Variants of a minibinder against a bacterial UPF0033 domain-containing protein

The target was a bacterial UPF0033 domain-containing protein, possibly a single domain of it: MLLDVRGETCPYPMKKAIEAMERLPIGEVLEVLVDHPPAIDTIRMAANRYGFRMDVEPAGSGEWRIYLRRDTMR

The starting binder had 84 residues: SNPPIKDMYDLTSAEDLRKALDTIAERARGSPAMQRLVRLMRRMVAKGTEESLDLVAQVIFEIDYAGPSEELGERQIRVLNELQ

Predicted complex (target, then binder):
């Protein structure tokens, strides 16, 4: 599942990430594209709140890919 | 010297958000717009809804990222007013 929130600032990246997490089937990965660094922090808050593991990798030129997956050890 | 606010406080806690706002007010004494922003955010923390607390935390992450300034204070006040 891909969510592209590049060009968006607070509160929309976190809001949209939460909505996507709610729809994410068990065992699947949500990929979020961001270009606003504070969105990494806000999405991490959401991941911790809803029991998701979060990984972040650079995607070049001030962009990041965030990978969200349900924590199987809940 | 000045650690990021996000490293000093639990930004999911209303009590810690109040402390974080006090620290921001201290660091930004020379900025009237930042003082106005802090006063607005204190009211939002007092309101205490999940949406208000989430917005305050998000502004704090913005402050850590950009650093306090008159311009940032004015910009964030506009953002919060539009979302209320």
């Amino acid at each position: 599942m891909l969510l592209d929130v590049r060009g968006e600032t607070c509160p929309y990246p976190m809001k949209k990430a939460i909505e996507a997490m709610e729809r994410l089937p068990i065992g699947e990965v949500l990929e979020v594209l961001v270009d606003h660094p504070p969105a990494i922090d806000t999405i991490r808050m959401a991941a911790n709140r809803y029991g998701f593991r979060m990984d972040v990798e650079p995607a070049g030129s001030g962009e990041w890919r965030i990978y969200l997956r349900r924590d199987t050890m809940r | 010297s000045n650690p990021p606010i996000k490293d000093m406080y639990d930004l999911t806690s209303a009590e810690d958000l109040r402390k974080a706002l006090d620290t921001i007010a201290e660091r930004a004494r020379g900025s009237p717009a930042m003082q106005r922003l802090v006063r607005l955010m204190r009211r939002m923390v007092a309101k205490g809804t999940e949406e208000s607390l989430d917005l305050v935390a998000q502004v704090i992450f913005e402050i850590d990222y950009a650093g306090p300034s008159e311009e940032l204070g004015e910009r964030q006040i506009r953002v919060l007013n539009e979302l209320q």

All structures and outcomes were computed rather than measured, with each variant ranked by how favorably a structure prediction model judged its interface.

1. The first step, E50→Y + A57→W in binder helix 3, ranked about the same as the start, which remained the incumbent. Binder position 50 lost its salt bridge to target R49, while the tryptophan reached beyond alanine's partner, target M45, to M14 and T42. Added burial may have offset the lost charge pairing, but neither mutation was tested alone.

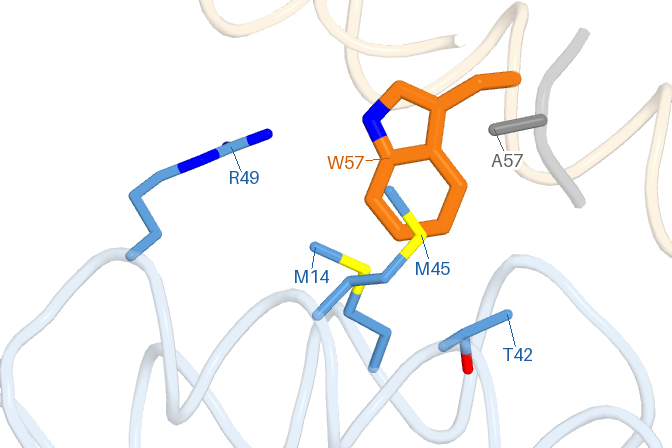
A57→W is shown with target M14, T42, M45 and R49, with the old side chain in gray, the new one in orange and target residues in blue. In every panel, a dashed line is a polar contact in that particular model; a bond that most other predictions lack is treated as absent in the text.

2. F61→N, also in helix 3, ranked worse and was dropped. The phenylalanine had rested against D41, T42 and M45 on a target helix, whereas the asparagine variant could not be placed reliably. A small polar amide was probably a poor substitute for a broad nonpolar ring on this surface.

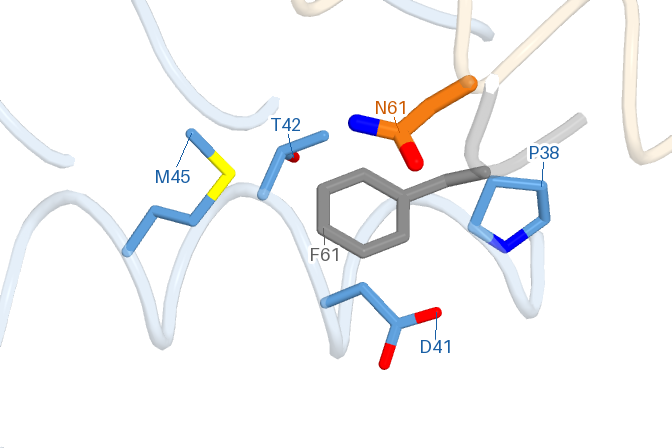
F61→N is shown with target P38, D41, T42 and M45.

3. With F61→Y, the ranking was essentially unchanged, and the start stayed in place. Tyrosine covered target D41, T42 and M45 just as phenylalanine had. Taken with step 2, this suggested that the ring was the useful feature and that an added hydroxyl made little difference.

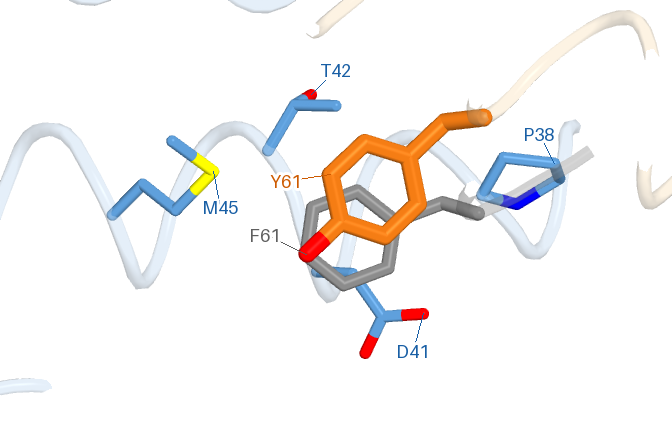
F61→Y appears beside target P38, D41, T42 and M45.

4. V79→R, in binder helix 4, ranked far better and became the incumbent. Valine had made no consistent contact, but arginine reached a target loop and hydrogen-bonded to T9 and the backbone of C10. Loops often leave polar groups exposed, and a long side chain tipped with hydrogen-bond donors plausibly suited this one.

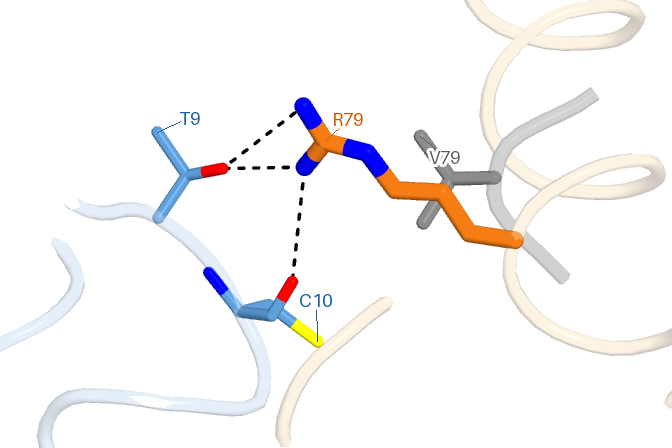
V79→R is drawn with target T9 and C10.

5. The pair E62→Q + R79→E ranked far worse and was discarded. In the incumbent, binder E62 in helix 3 had hydrogen-bonded to target H36, and binder R79 to target T9 and C10. The variant gave no dependable binding arrangement to inspect. One mutation removed a charge and the other reversed one, so either or both could have been responsible.

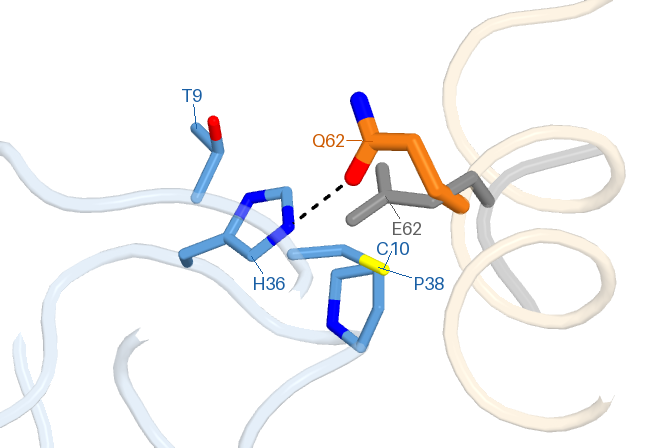
E62→Q is shown among target T9, C10, H36 and P38.

6. Y65→V, in helix 3, also ranked far worse, so tyrosine stayed. Its ring had spanned target H36, P37 and P38, where a loop led into a helix, while valine reached only P38. Aromatic rings sit well against proline, and the short, branched valine probably left too much of this patch uncovered.

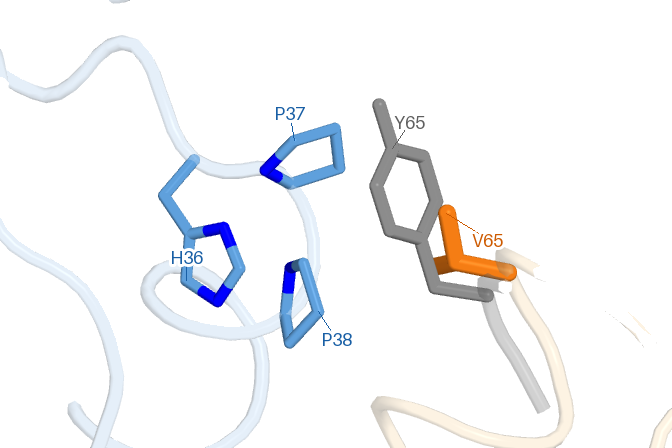
Y65→V is drawn beside target H36, P37 and P38.

7. E50→T + D54→L ranked better, and both helix 3 mutations were carried forward. Binder E50 had only grazed target R49 in the incumbent, whereas threonine lay against it and formed a hydrogen bond. Binder position 54 traded a salt bridge with R49 for leucine contacts with target M14, M45 and Y50. Elsewhere, binder Q76 gained a hydrogen bond to the backbone of target C10. Leucine seemed a natural match for the methionine-rich patch, although the gain could be assigned only to the pair.

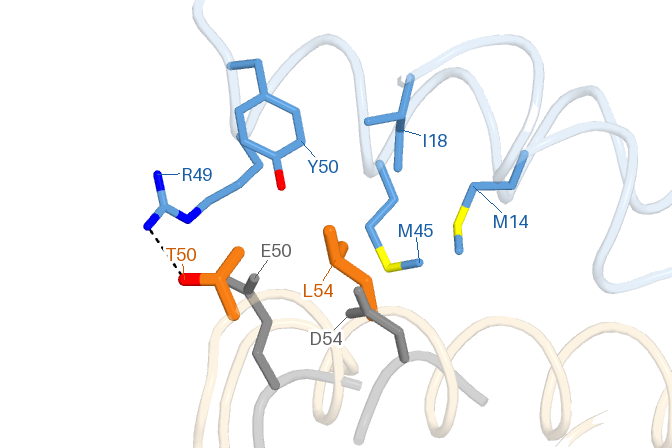
E50→T + D54→L is shown with target M14, I18, M45, R49 and Y50.

8. E62→V ranked far worse than the new incumbent and was set aside. Valine still touched target C10 but could not replace glutamate's hydrogen bond to target H36, and the bond from binder Q76 to the C10 backbone also disappeared. Nonpolar contact alone was apparently not enough beside the histidine.

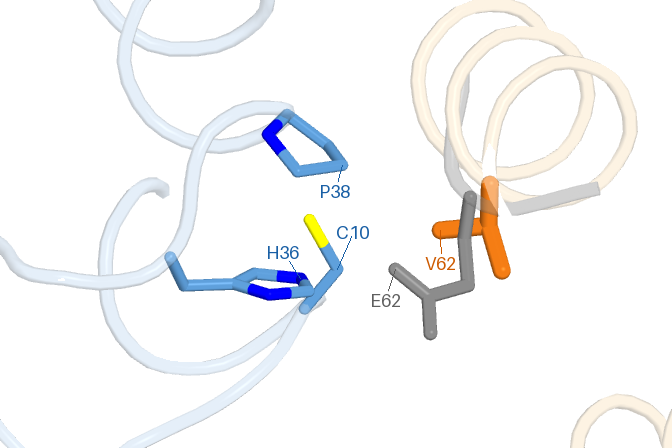
E62→V appears with target C10, H36 and P38.

9. The mutation R79→I made the design rank worse, and arginine was retained. Isoleucine kept contact with target P11, but lost contact with Y12 and the hydrogen bonds to T9 and C10. Nearby in helix 4, binder Q76 and E82 also lost their hydrogen bonds, to target C10 and Y12 respectively. The cost may therefore have come from a wider loosening of this helix against the target.

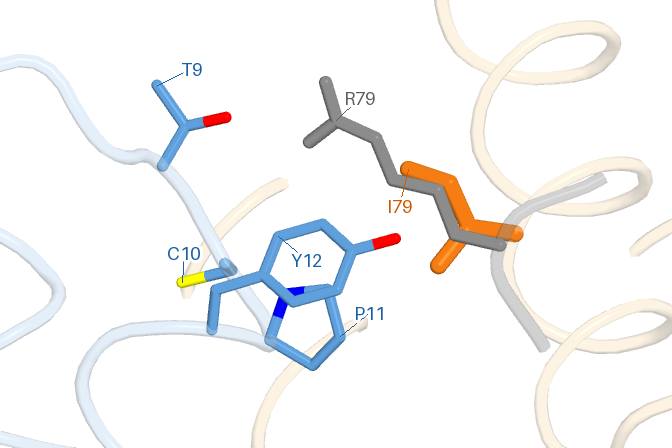
R79→I is shown with target T9, C10, P11 and Y12.

10. Q76→F, in helix 4, ranked worse and was not kept. The ring leaned on target C10, but could not reproduce glutamine's hydrogen bond to its backbone. Although some contacts appeared elsewhere, binder L54 came away from target M45 and Y50. The bulkier residue may have both removed a useful polar link and shifted how the binder sat.

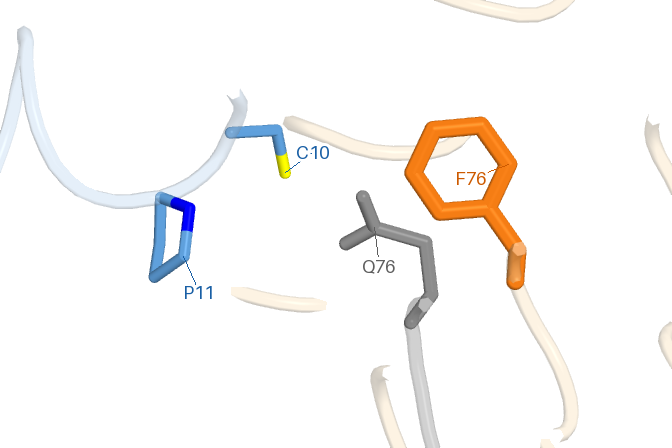
Q76→F is drawn beside target C10 and P11.

11. Q58→A, in the middle of helix 3, ranked far better and gave the next incumbent. Alanine touched the same target residues as glutamine, P11, M14 and T42, so its partners alone did not explain the gain. Elsewhere, binder T12, T50 and E51 gained contact with target M45, Y50 and K15 respectively, while binder L83 left target P11. A methyl group may have let the helix settle closer and avoided burying a polar amide in largely nonpolar surroundings.

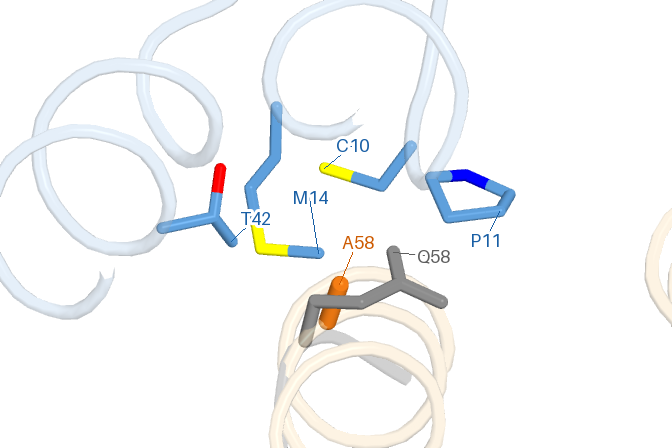
Q58→A is shown among target C10, P11, M14 and T42.

12. L11→R + E51→F ranked worse, and neither mutation was adopted. Binder L11, in a loop, had only brushed target M45, and arginine found no lasting partner. In helix 3, phenylalanine stayed against target K15 but gave up glutamate's salt bridge to it. The decline could have arisen from the new charge in the loop, the change beside K15, or both.

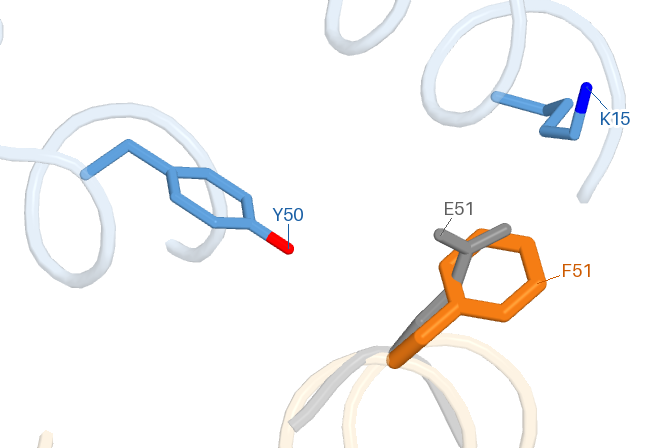
E51→F appears beside target K15 and Y50.

13. T50→K left the ranking about where it was, so threonine remained. Lysine preserved contact with target R49 and Y50, but lost the hydrogen bond to R49 and brought a positive charge close to it. Tolerance of this normally unfavorable pairing suggested that the threonine hydrogen bond was not essential.

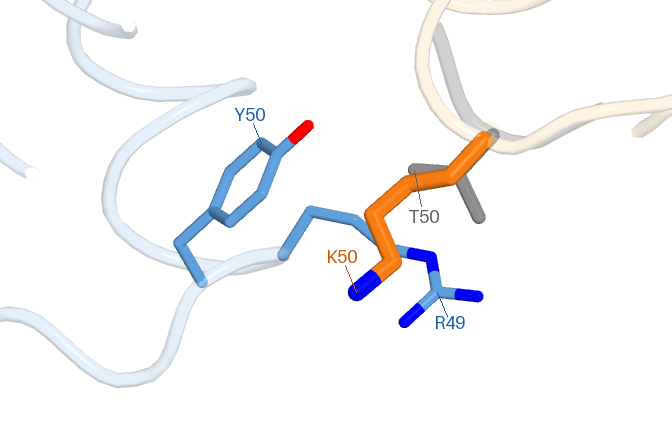
T50→K is drawn with target R49 and Y50.

14. E51→T ranked roughly level with the incumbent and did not replace it. Threonine only skimmed target K15 and Y50, and the salt bridge to K15 was gone. That bridge thus appeared dispensable, as exposed salt bridges often are, and its loss alone was unlikely to explain step 12.

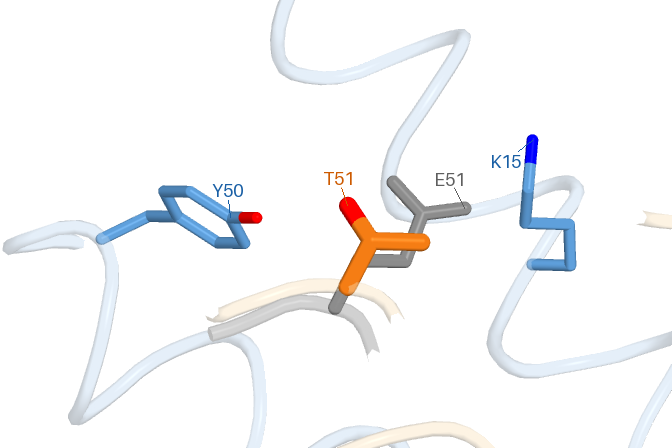
E51→T is shown with target K15 and Y50.

15. With E62→W, the design ranked worse, and glutamate was kept. Tryptophan lay against target T9, C10 and H36, but lacked glutamate's hydrogen bonds to H36 and the C10 backbone. Binder V59 and Y65 also lost contact with target P11 and H36 respectively. As with valine in step 8, nonpolar surface seemed unable to stand in for a well-placed hydrogen-bond acceptor.

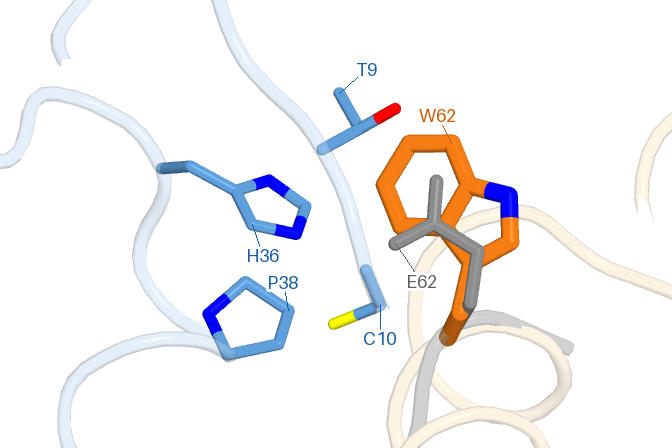
E62→W appears among target T9, C10, H36 and P38.

16. F61→Y + L83→I made no clear difference to the ranking and was not carried forward. Tyrosine again covered target D41, T42 and M45, echoing step 3. In helix 4, isoleucine took over leucine's contacts with target Y12 and K15. Both mutations conserved the character of the side chain, which probably explained the tolerance.

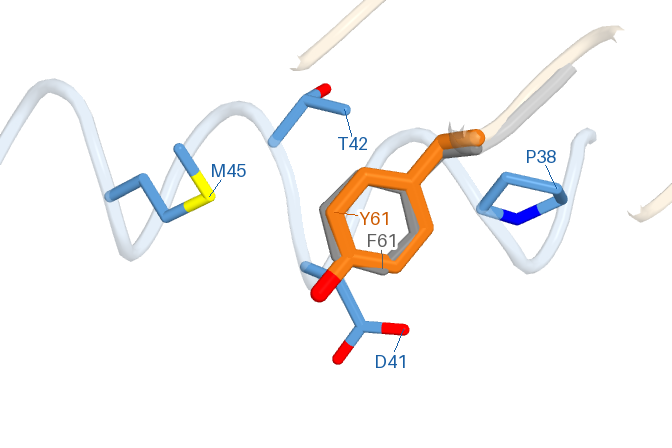
F61→Y is drawn with target P38, D41, T42 and M45.

17. R79→I, now made in the design carrying A58, ranked about the same, and the incumbent stood. The hydrogen bonds to target T9 and C10 vanished as in step 9, but this time isoleucine touched both P11 and Y12, and no other binder contacts were lost. The better fit inferred for Q58→A may have reduced the dependence on arginine. The same mutation could evidently fare differently in different backgrounds.

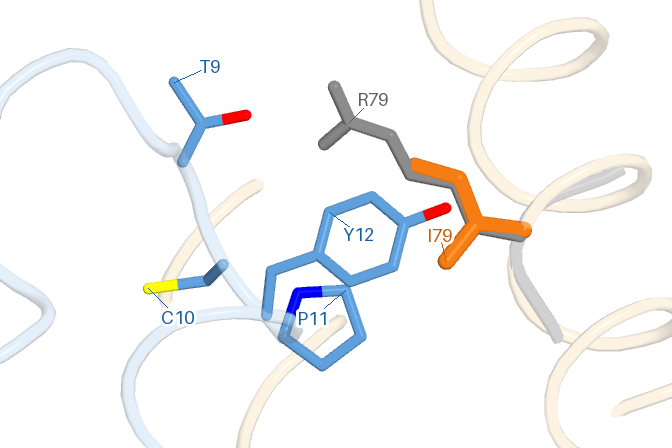
R79→I appears beside target T9, C10, P11 and Y12.

18. E51→M + R79→Y ranked on a par with the incumbent, which was retained. Methionine exchanged the salt bridge to target K15 for nonpolar contact with K15 and I18. Tyrosine rested on target P11 and Y12 without arginine's hydrogen bonds. This agreed with the tolerance seen in steps 14 and 17, although opposing effects could have cancelled.

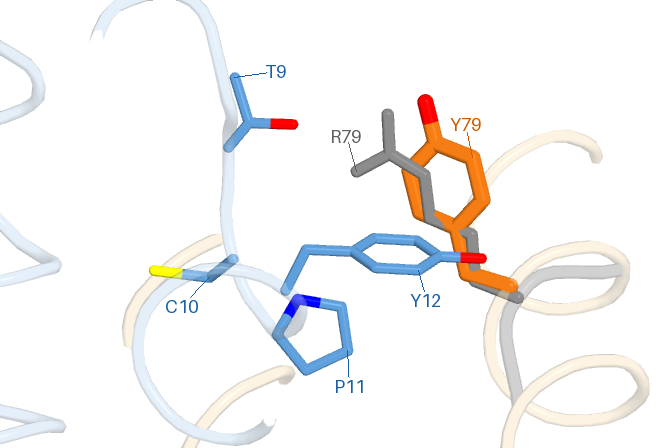
R79→Y is shown with target T9, C10, P11 and Y12.

19. After E82→L, in helix 4, the design ranked neither clearly better nor worse, and glutamate stayed. Its hydrogen bond to target Y12 gave way to a glancing leucine contact, while binder R79 gained a bond to the backbone of target T9. Either the bond to Y12 contributed little or the new one compensated for it.

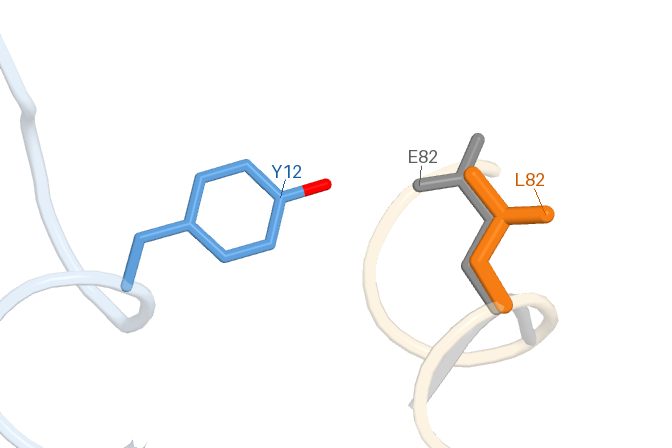
E82→L is drawn beside target Y12.

The best design overall was the incumbent from step 11, which carried E50→T + D54→L + Q58→A + V79→R. It ranked far better than the start, and its interface was predicted with confidence.

Its sequence was: SNPPIKDMYDLTSAEDLRKALDTIAERARGSPAMQRLVRLMRRMVAKGTTESLLLVAAVIFEIDYAGPSEELGERQIRRLNELQ

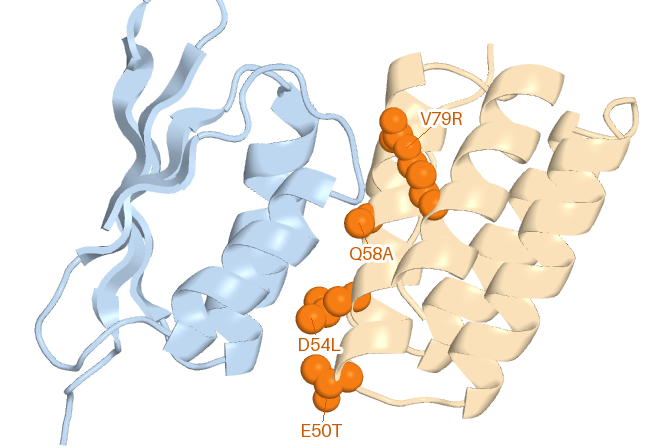
The whole final complex is shown with the target in pale blue, the binder in pale orange and the side chains that differ from the start as orange spheres.

The predictions favored a binder whose helix 3 laid a closely fitting, mostly nonpolar face on the target. This meant a small alanine at binder position 58 against target P11, M14 and T42, phenylalanine or tyrosine at 61 over target D41, T42 and M45, and tyrosine at 65 across target H36, P37 and P38. Leucine at binder position 54, facing target M14, M45 and Y50, was favored together with threonine at 50.

Along the target's loops, the predictions favored polar partners: binder E62 for target H36 and the C10 backbone, and binder Q76 for that same backbone. Arginine at binder position 79 brought a large gain over valine, although isoleucine served about as well once A58 was present. Binder positions 50, 51 and 82 each tolerated the loss of a polar interaction, and 83 accepted a conservative swap made alongside F61→Y. The changes to avoid, by these predictions, were small side chains in place of the rings at binder positions 61 and 65, hydrophobic replacements at 62 and 76, and the longer, polar glutamine at 58.